# Designing a minibinder against a strand and helix of a bacterial universal stress protein

An exposed β-strand beside a helix poses a mixed chemical problem. Its backbone needs hydrogen-bond partners, the nonpolar surface next to it offers limited room for side chains, and the surrounding charged groups give up their water only at a cost. The target here, a bacterial universal stress protein, presents such a site to a 64-residue minibinder. All structures and binding outcomes below are predictions from computed models, not measurements.

Target sequence: MLRRVLIVLENEEVCRQAVDYARELAGRMGAEVTLLMLVEMALLDRGALGRKRSALNELDERAGRLLAEIGAEFLREGIATSAALRVGDPAQELVKFLAERPPFQVAIWGSGQELPAPARRHWLAKAAGALECSLLAVQARQRPQASAPAAEAAGEQPTVSNTGRSKPAGDRKRQ

Starting binder: MRLIRIYPNGETEEREVTEEEKLRLISESSGKLDIYFEKHPDGTPYIRYELEAKDGSRLIFIED

In silico complex, binder last:
């Protein structure tokens, strides 16, 4: 069974650390990737600089370019990728998107280093139940965020061991 | 770029369109866009955009 990774993006907000992590993960898993960008309809109304059509055209150009650039990075590494833009109610659009496709094994929040807090009543909390897999947020800092899986991965990073502890042979030899 | 339109009855047409025409057609669609990253036989990457028009047609734009 082909493994499938979903990257969820909201309102053209791209966290490069999250996207980079997803690319590395998909490469290790041999998975295909789907980029899903969900744009709130109300944002388009606020973004209209006097004209709703101009805001839509600008969105299509920006979103298309963003998704094309990200997809090219995945393609260069041999990762099968597709992207989708959905404008409307993000919770409803996510549920509809998932209903039309085979399940994903992992989903990555691509628009930030933290999942939106449940106390803020973000739409993701209402729609995440439609995912039949874990939804992860990726931190760019050295140490893990509140997410337990990221903490284990960060705590297991042997970067200090590989560079500083395993062998300072250069310093030893320099004497 | 190329537009391939598939009407609800299955008939198709192809024509060249400009980027401005693509953006106009996309903005008049149902707000649903799919993007596929593919390669020509010689390995050159291209992007295929698919959307559904209000009349039920499928619009396929191929951008080299």
């Amino acid at each position: 069974m082909l493994r499938r990774v979903l990257i969820v993006l909201e309102n053209e907000e791209v966290c490069r650390q999250a996207v980079d992590y997803a690319r590395e993960l998909a490469g290790r898993m041999g998975a295909e990737v789907t980029l899903l960008m969900l744009v709130e309809m109300a944002l388009l109304d606020r973004g209209a600089l006097g004209r709703k059509r101009s805001a839509l055209n600008e969105l299509d150009e920006r979103a298309g370019r963003l998704l094309a650039e990200i997809g090219a990075e995945f393609l260069r590494e041999g990762i099968a990728t597709s992207a989708a833009l959905r404008v409307g109610d993000p919770a409803q659009e996510l549920v509809k998107f998932l209903a039309e496709r085979p399940p994903f094994q992992v989903a990555i929040w691509g628009s930030g280093q933290e999942l939106p807090a449940p106390a803020r009543r973000h739409w993701l909390a209402k729609a995440a139940g439609a995912l039949e897999c874990s939804l992860l947020a990726v931190q760019a800092r050295q140490r893990p965020q509140a997410s337990a899986p990221a903490a284990e991965a960060a705590g297991e990073q042997p970067t200090v061991s590989n560079t500083g502890r395993s062998k300072p042979a250069g310093d030893r030899k320099r004497q | 770029m190329r537009l391939i339109r598939i009407y609800p009855n299955g008939e198709t047409e192809e024509r060249e369109v400009t980027e401005e025409e693509k953006l106009r057609l996309i903005s008049e669609s149902s707000g649903k866009l799919d993007i596929y990253f593919e390669k020509h036989p010689d390995g050159t990457p291209y992007i295929r955009y698919e959307l559904e028009a209000k009349d039920g047609s499928r619009l396929i734009f191929i951008e080299d």

The site comprises the target's strand from Thr81 to Val87 and its helix from Leu56 to Arg76. In the starting model, the binder's third strand pairs with the target strand, while its first helix rests against target Asp60 and Glu61. Each step makes one or more replacements in the binder and is compared with the baseline, the best design up to that point.

## The paired strand and the loop before it

The first step is Asp34→Ile, and the variant is predicted to perform far worse than the baseline. Binder Asp34, on the third strand, forms salt bridges with target Arg86 and Arg101. With isoleucine there, the binder can no longer be placed reliably on the target. Isoleucine generally suits a strand, but it cannot balance positive charge, which probably accounts for the loss. Asp34 stays.

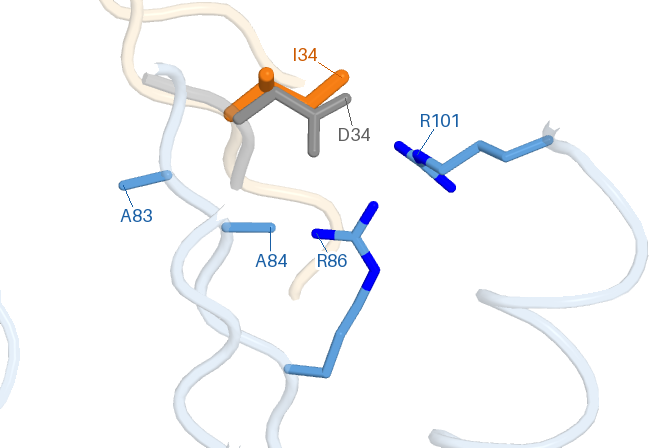
Asp34→Ile, laid onto the earlier design's pose near target Arg86 and Arg101, with the old side chain gray, the new one orange and target residues blue. These views use one predicted model apiece and draw its polar contacts as dashes; the text goes by what most predictions agree on, which may be fewer bonds.

Ile35→Met, one position along, appears strongly beneficial to predicted binding. Both residues make a backbone hydrogen bond with target Ala83 and rest against it, but methionine also reaches Leu67 and Ala68 on the target helix. Its longer, unbranched chain plausibly fills the space between strand and helix more completely. An unfavorable approach of binder Lys32 to target Arg86 also disappears. Met35 joins the baseline.

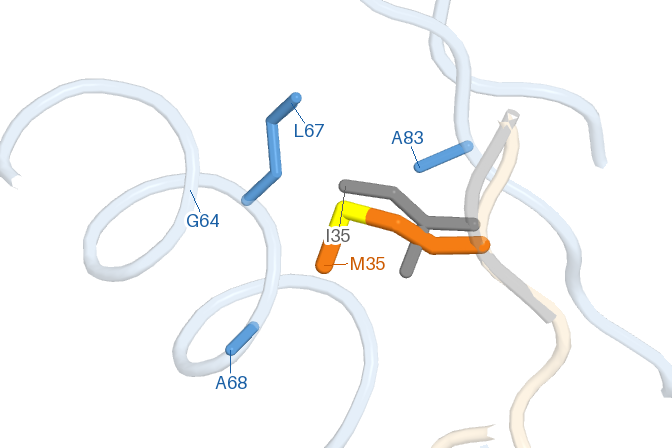
Ile35→Met among target Gly64, Leu67, Ala68 and Ala83.

Next comes Gly31→Asn, in the loop before the strand, and the prediction is enhanced binding. Glycine offers only a backbone hydrogen bond to target Val87. Asparagine keeps that bond, nestles against Val87, and uses its amide to hydrogen-bond with the Val87 backbone and target Glu93. These added polar contacts may explain the gain, and Asn31 is carried forward.

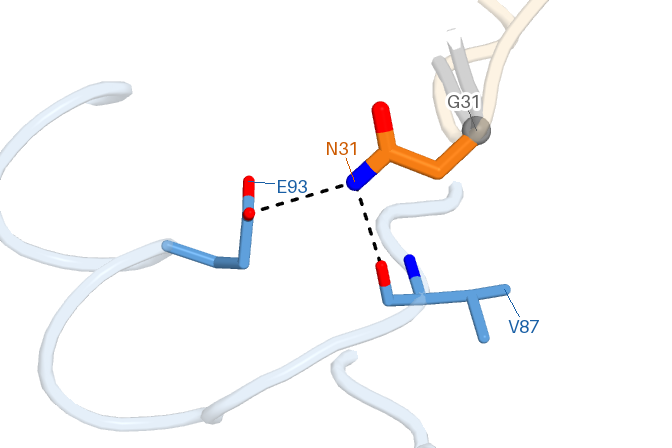
Gly31→Asn beside target Val87 and Glu93.

## The binder helix and the far end of the strand

Ile26→Pro + Asn31→Tyr + Phe37→Ile is likely a large setback for modelled binding. In the baseline, binder Ile26 leans on target Asp60, and Asn31 makes the bonds just described. Binder Phe37 lies against target Ala68, Gly71, Leu75 and Thr81 through Ala83, with a backbone hydrogen bond to Thr81. The variant yields no trustworthy arrangement of the complex. Proline may disrupt the helix, tyrosine removes the amide, and isoleucine removes a broad ring, but their effects cannot be separated. None is kept.

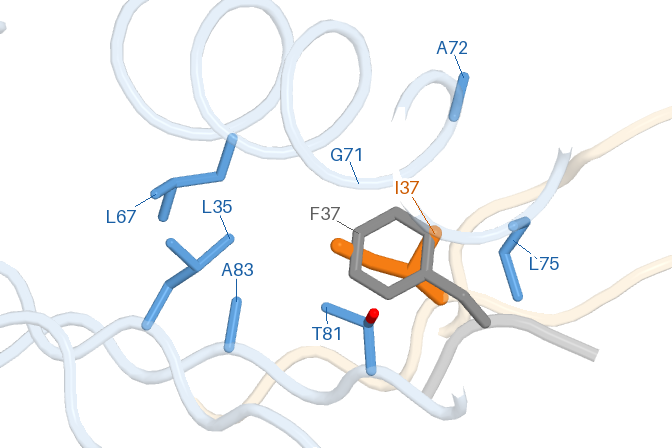
Phe37→Ile near target Leu67, Gly71, Leu75, Thr81 and Ala83.

Against the target, the Leu23→Tyr variant is predicted to outperform the baseline. On the binder helix, tyrosine touches the same target residues as leucine, Asp60 and Glu61. Elsewhere, binder Glu19 gains a salt bridge with target Arg65, while binder Asn31 loses its side-chain contacts with target Val87 and Glu93. A ring with a polar hydroxyl may suit this acidic surface better than leucine does, although the mixed changes leave the cause uncertain. Tyr23 is adopted.

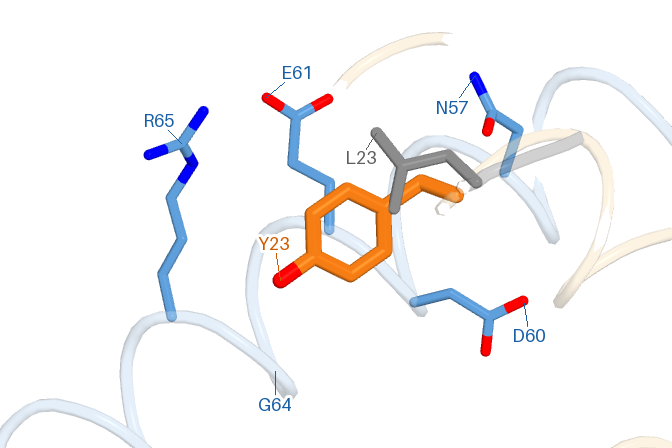
Leu23→Tyr facing target Asp60, Glu61 and Arg65.

Phe37→Trp appears detrimental to computed binding. The larger ring keeps phenylalanine's neighbors and adds target Leu67, but the backbone hydrogen bond to target Thr81 is lost. Binder Pro45 also takes over from binder Lys39 against target Leu75. The extra bulk seems to come at the expense of strand pairing, a reminder that touching more residues need not mean fitting better. Phe37 remains.

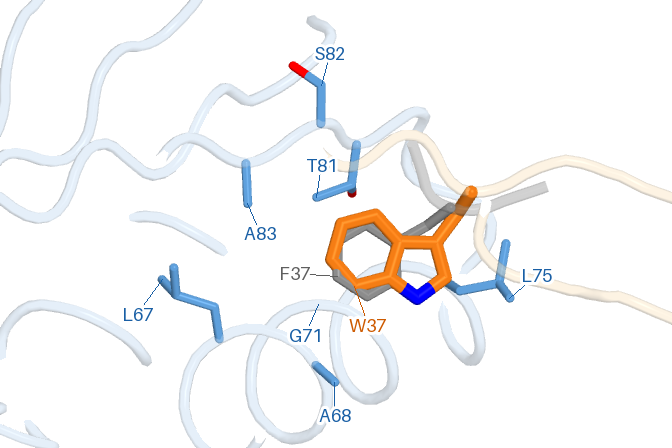
Phe37→Trp among target Leu67, Ala68, Gly71, Leu75 and Thr81.

For Ile26→Met + Glu28→Asn + Phe37→Ser, the prediction is sharply reduced binding. Beforehand, binder Ile26 contacts target Asp60, and binder Glu28 only grazes target Arg53; afterward, no dependable placement emerges. Exchanging the well-surrounded phenyl ring for a small polar group is a plausible cause, but the helix replacements could contribute too. The baseline is unchanged.

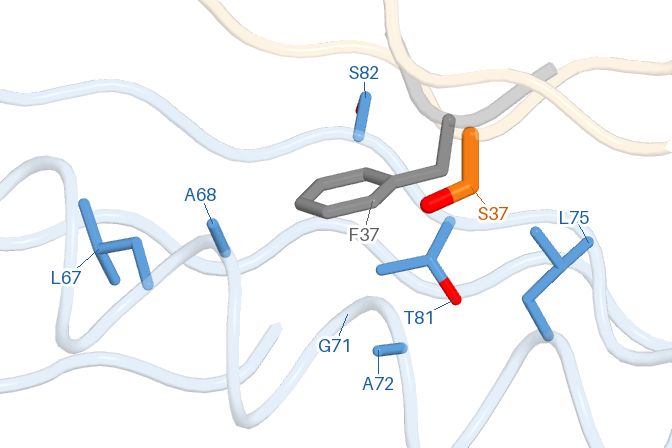
Phe37→Ser near target Ala68, Gly71, Leu75, Thr81 and Ser82.

## The center of the strand and its flanks

Lys39→Arg is likely a wash for predicted binding. At this end of the binder strand, either side chain lies against target Leu75, and arginine adds a hydrogen bond to that residue's backbone. A bond at the rim of an interface competes with water, which may be why it earns so little. Lys39 stays in the baseline.

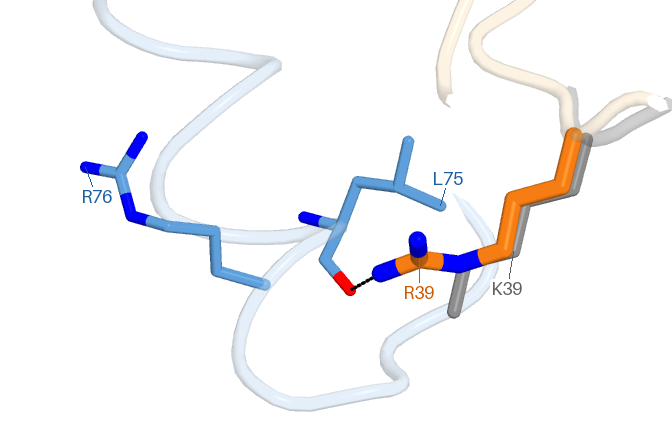
Lys39→Arg beside target Leu75 and Arg76.

The Lys32→Arg variant is expected to perform on par with the baseline. This binder loop position rests on target Arg86 in both models. Arginine gains a salt bridge with target Glu100 but also brings its positive charge close to Arg86, so attraction and repulsion may cancel. The replacement is not kept.

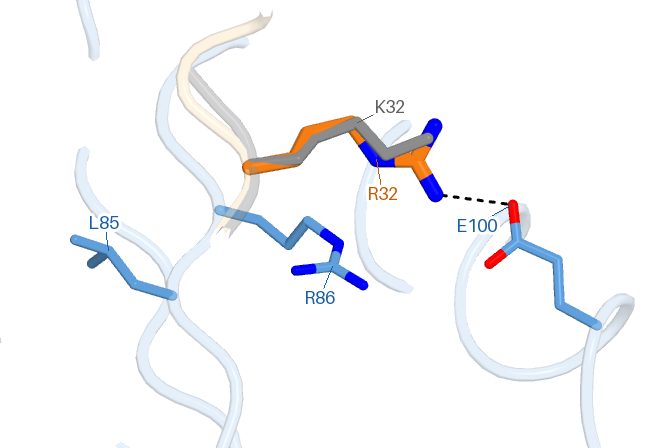
Lys32→Arg near target Leu85, Arg86 and Glu100.

Met35→Ile, which restores the starting residue, appears detrimental to modelled binding. Isoleucine holds the backbone bond with target Ala83 and touches Ala83 and Leu67, but falls short of target Ala68. Binder Ile47 also loses Ala68, and binder Ser27 loses its backbone hydrogen bond to target Asp60. The reversal supports the idea that methionine's reach matters, and Met35 is retained.

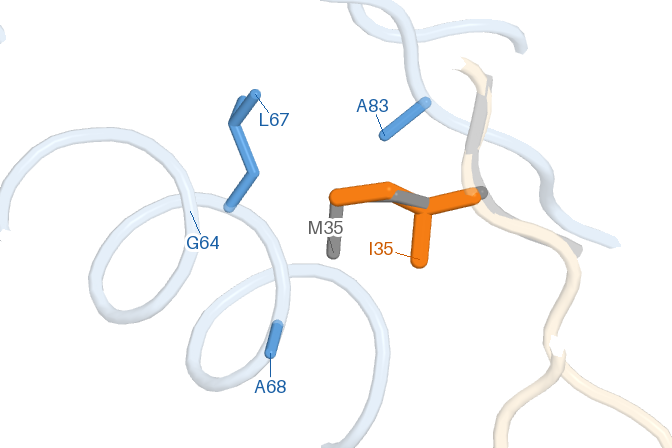
Met35→Ile among target Gly64, Leu67, Ala68 and Ala83.

The next step combines Glu20→Arg + Leu33→Tyr + Lys39→Arg, and the prediction is enhanced binding. Binder Leu33 contributes through its backbone, bonding to target Leu85 and Arg86. Tyrosine preserves those bonds, lays its ring against target Asp60 and Leu85, and hydrogen-bonds to the backbone of target Asp60 and Gly64. It thus links the target's strand and helix.

Nearby contacts rearrange. Binder Asn31 gives up its backbone bond with target Val87, gaining contact with target Leu56 and Asp60 and a hydrogen bond to the latter, while binder Ser27 loses its hold on those same residues. Binder position 20 has no consistent partner before or after, and Arg39 repeats the bond to target Leu75 that made no clear difference alone. Tyr33 is therefore the likeliest contributor, though no variant isolates it. All three replacements enter the baseline.

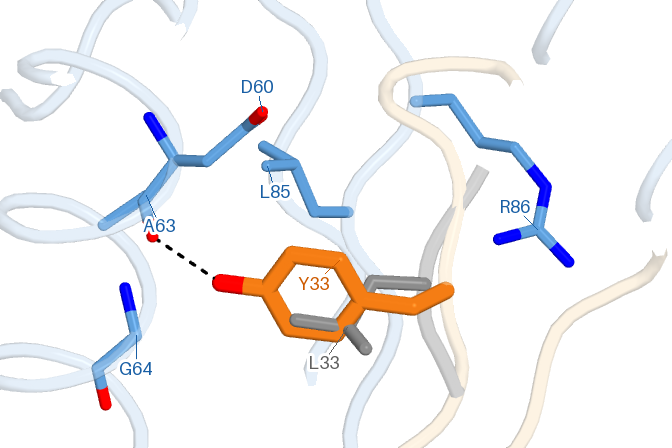
Leu33→Tyr beside target Asp60, Gly64, Leu85 and Arg86.

Met35→Ala is likely a setback for predicted binding. The backbone bond with target Ala83 survives, but a methyl group cannot reproduce methionine's packing against target Leu67, Ala68 and Ala83. Binder Tyr33 also loses its hydrogen bond to the target Asp60 backbone. Strand pairing alone apparently does not make up for leaving this space unfilled, so Met35 stays.

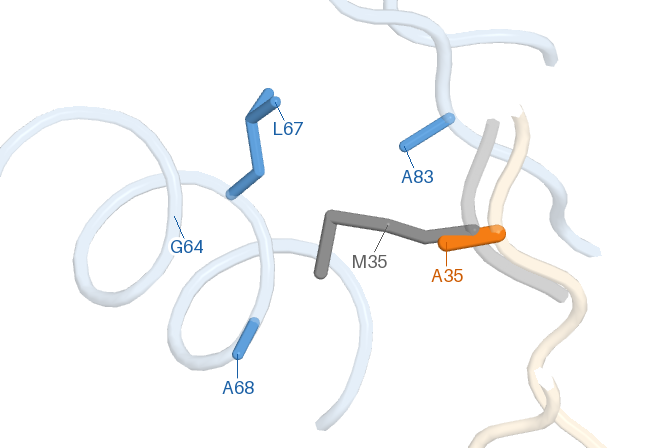
Met35→Ala near target Leu67, Ala68 and Ala83.

Tried on the present baseline, Lys32→Arg is again predicted to perform about equally well. Lysine now rests on target Arg86 with its charge near target Lys96. Arginine instead forms a salt bridge with target Glu93 and brings its charge near Arg86. With a different acidic partner, the same compromise seems to apply, and Lys32 is retained.

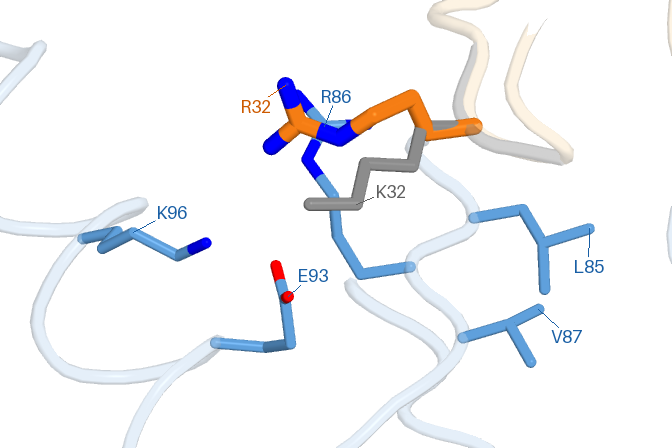
Lys32→Arg near target Arg86, Glu93 and Lys96.

Met35→Trp appears strongly detrimental to computed binding. Tryptophan keeps target Leu67 and Ala83, including the backbone bond, and adds target Gly64 and Leu85, but loses Ala68. Although binder Asn31 regains hydrogen bonds to target Val87 and Glu93, binder Tyr23 comes away from target Asp60 and Glu61. The rigid indole may wedge the helices apart. Together with isoleucine and alanine, this suggests a space that calls for length and flexibility without great bulk. Met35 remains.

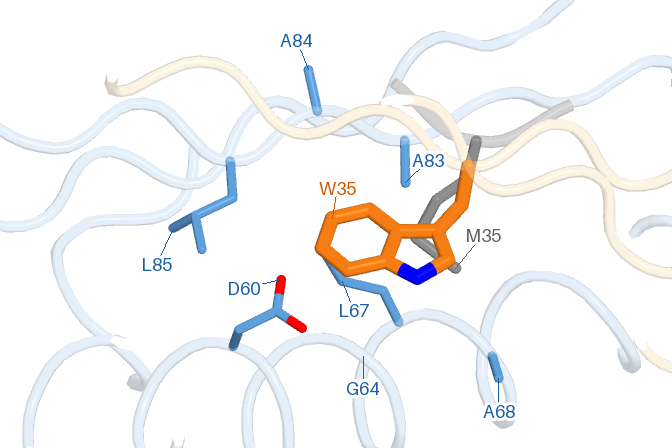
Met35→Trp among target Gly64, Leu67, Ala68, Ala83 and Leu85.

## Outer and inner faces of the strand and helix

For Glu38→Leu, the prediction is essentially unchanged binding. Either residue at this binder strand position only brushes target Leu75. Side chains alternate between the faces of a strand, so this one probably points away from the surface that its neighbor Phe37 occupies. Glu38 is kept.

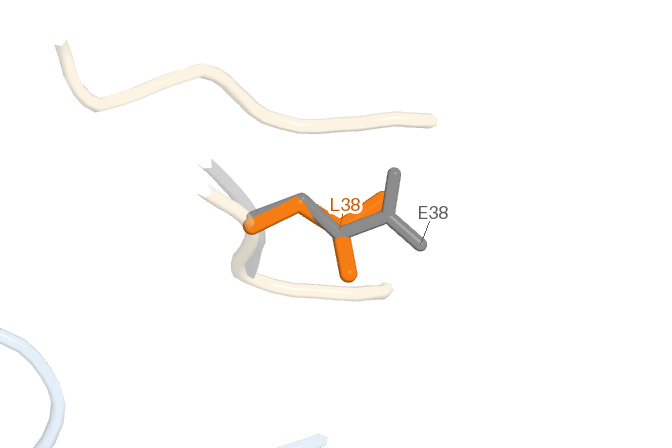
Glu38→Leu, with no target residue close enough to be drawn.

Leu25→Met is likely a wash in the model. Neither side chain at this binder helix position makes a lasting contact with the target, so methionine's flexibility presumably has no pocket to exploit. Leu25 stays.

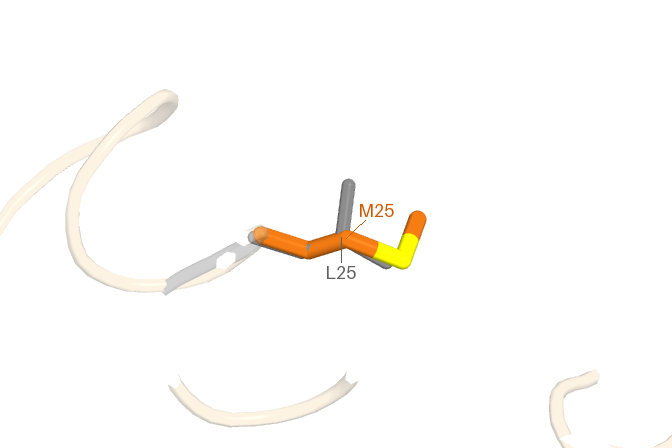
Leu25→Met, with no target residue near enough to be shown.

Against the target, the Phe37→Thr variant is predicted to perform far worse than the baseline. Threonine retains only the contact with target Leu75, giving up target Ala68, Gly71, Thr81 and Ser82 along with the backbone bond to Thr81. Binder Asn31 also loses its hydrogen bond to target Asp60, and binder Ile47 leaves target Ala68. The small glycine and alanine on the target helix probably create a hollow that phenylalanine fits, threonine underfills and tryptophan crowds. Phe37 is retained.

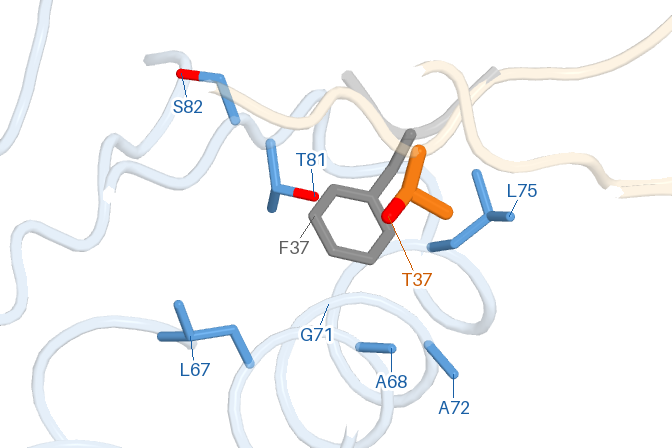
Phe37→Thr near target Ala68, Gly71, Leu75, Thr81 and Ser82.

Tyr23→Arg appears detrimental to predicted binding. A positive residue might seem a natural partner for target Asp60 and Glu61, yet no salt bridge forms. Whereas tyrosine covers both, arginine touches only Glu61. Binder Ile26 also loses target Asp60, and binder Ser27 exchanges packing against target Asn57 for a hydrogen bond. Covering this surface seems to matter more than offering an opposite charge, and Tyr23 stays.

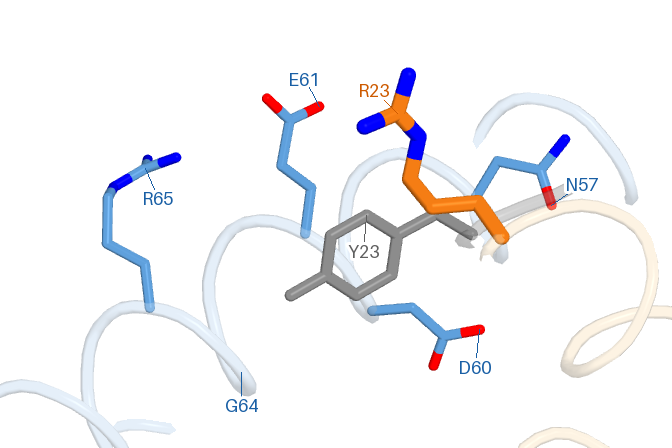
Tyr23→Arg facing target Asn57, Asp60, Glu61 and Arg65.

## The interface as a whole

The best design carries Glu20→Arg + Leu23→Tyr + Gly31→Asn + Leu33→Tyr + Ile35→Met + Lys39→Arg. It is predicted to bind far better than the starting binder, and its interface is modelled with confidence.

Final binder: MRLIRIYPNGETEEREVTEREKYRLISESSNKYDMYFERHPDGTPYIRYELEAKDGSRLIFIED

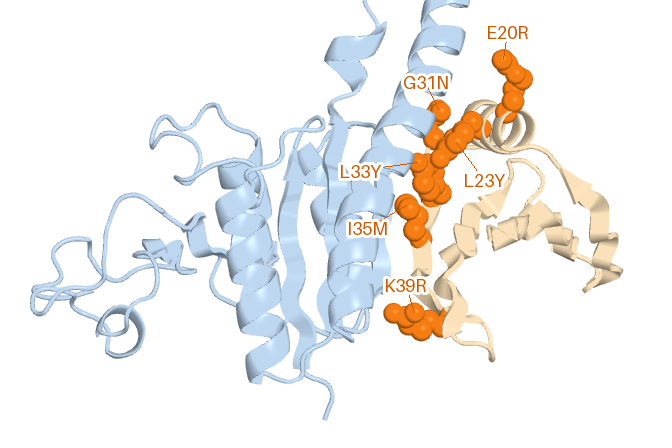
The whole final complex, with the target pale blue, the binder pale orange and the side chains that differ from the start as orange spheres.

The predictions favor a binder strand that pairs with target Thr81, Ala83 and Leu85 while its side chains reach across to the target helix. Binder positions 33, 35 and 37 carry this arrangement. Position 35 does best with long, flexible methionine and position 37 with a phenyl ring. Tyrosine at 33 combines packing with hydrogen bonds to the helix backbone, although its benefit is seen only alongside other replacements.

Around this core, the models favor acidic Asp34 on the binder opposite target Arg86 and Arg101, a small polar asparagine at binder position 31, and tyrosine at binder position 23 over target Asp60 and Glu61. The single replacements tried at binder positions 25, 32, 38 and 39 make little predicted difference. The changes to avoid, on these predictions, are exchanging the acid at 34 for a nonpolar residue, shortening the side chain at 35 or 37, forcing tryptophan into either, and placing arginine at 23 merely because the surface opposite is acidic.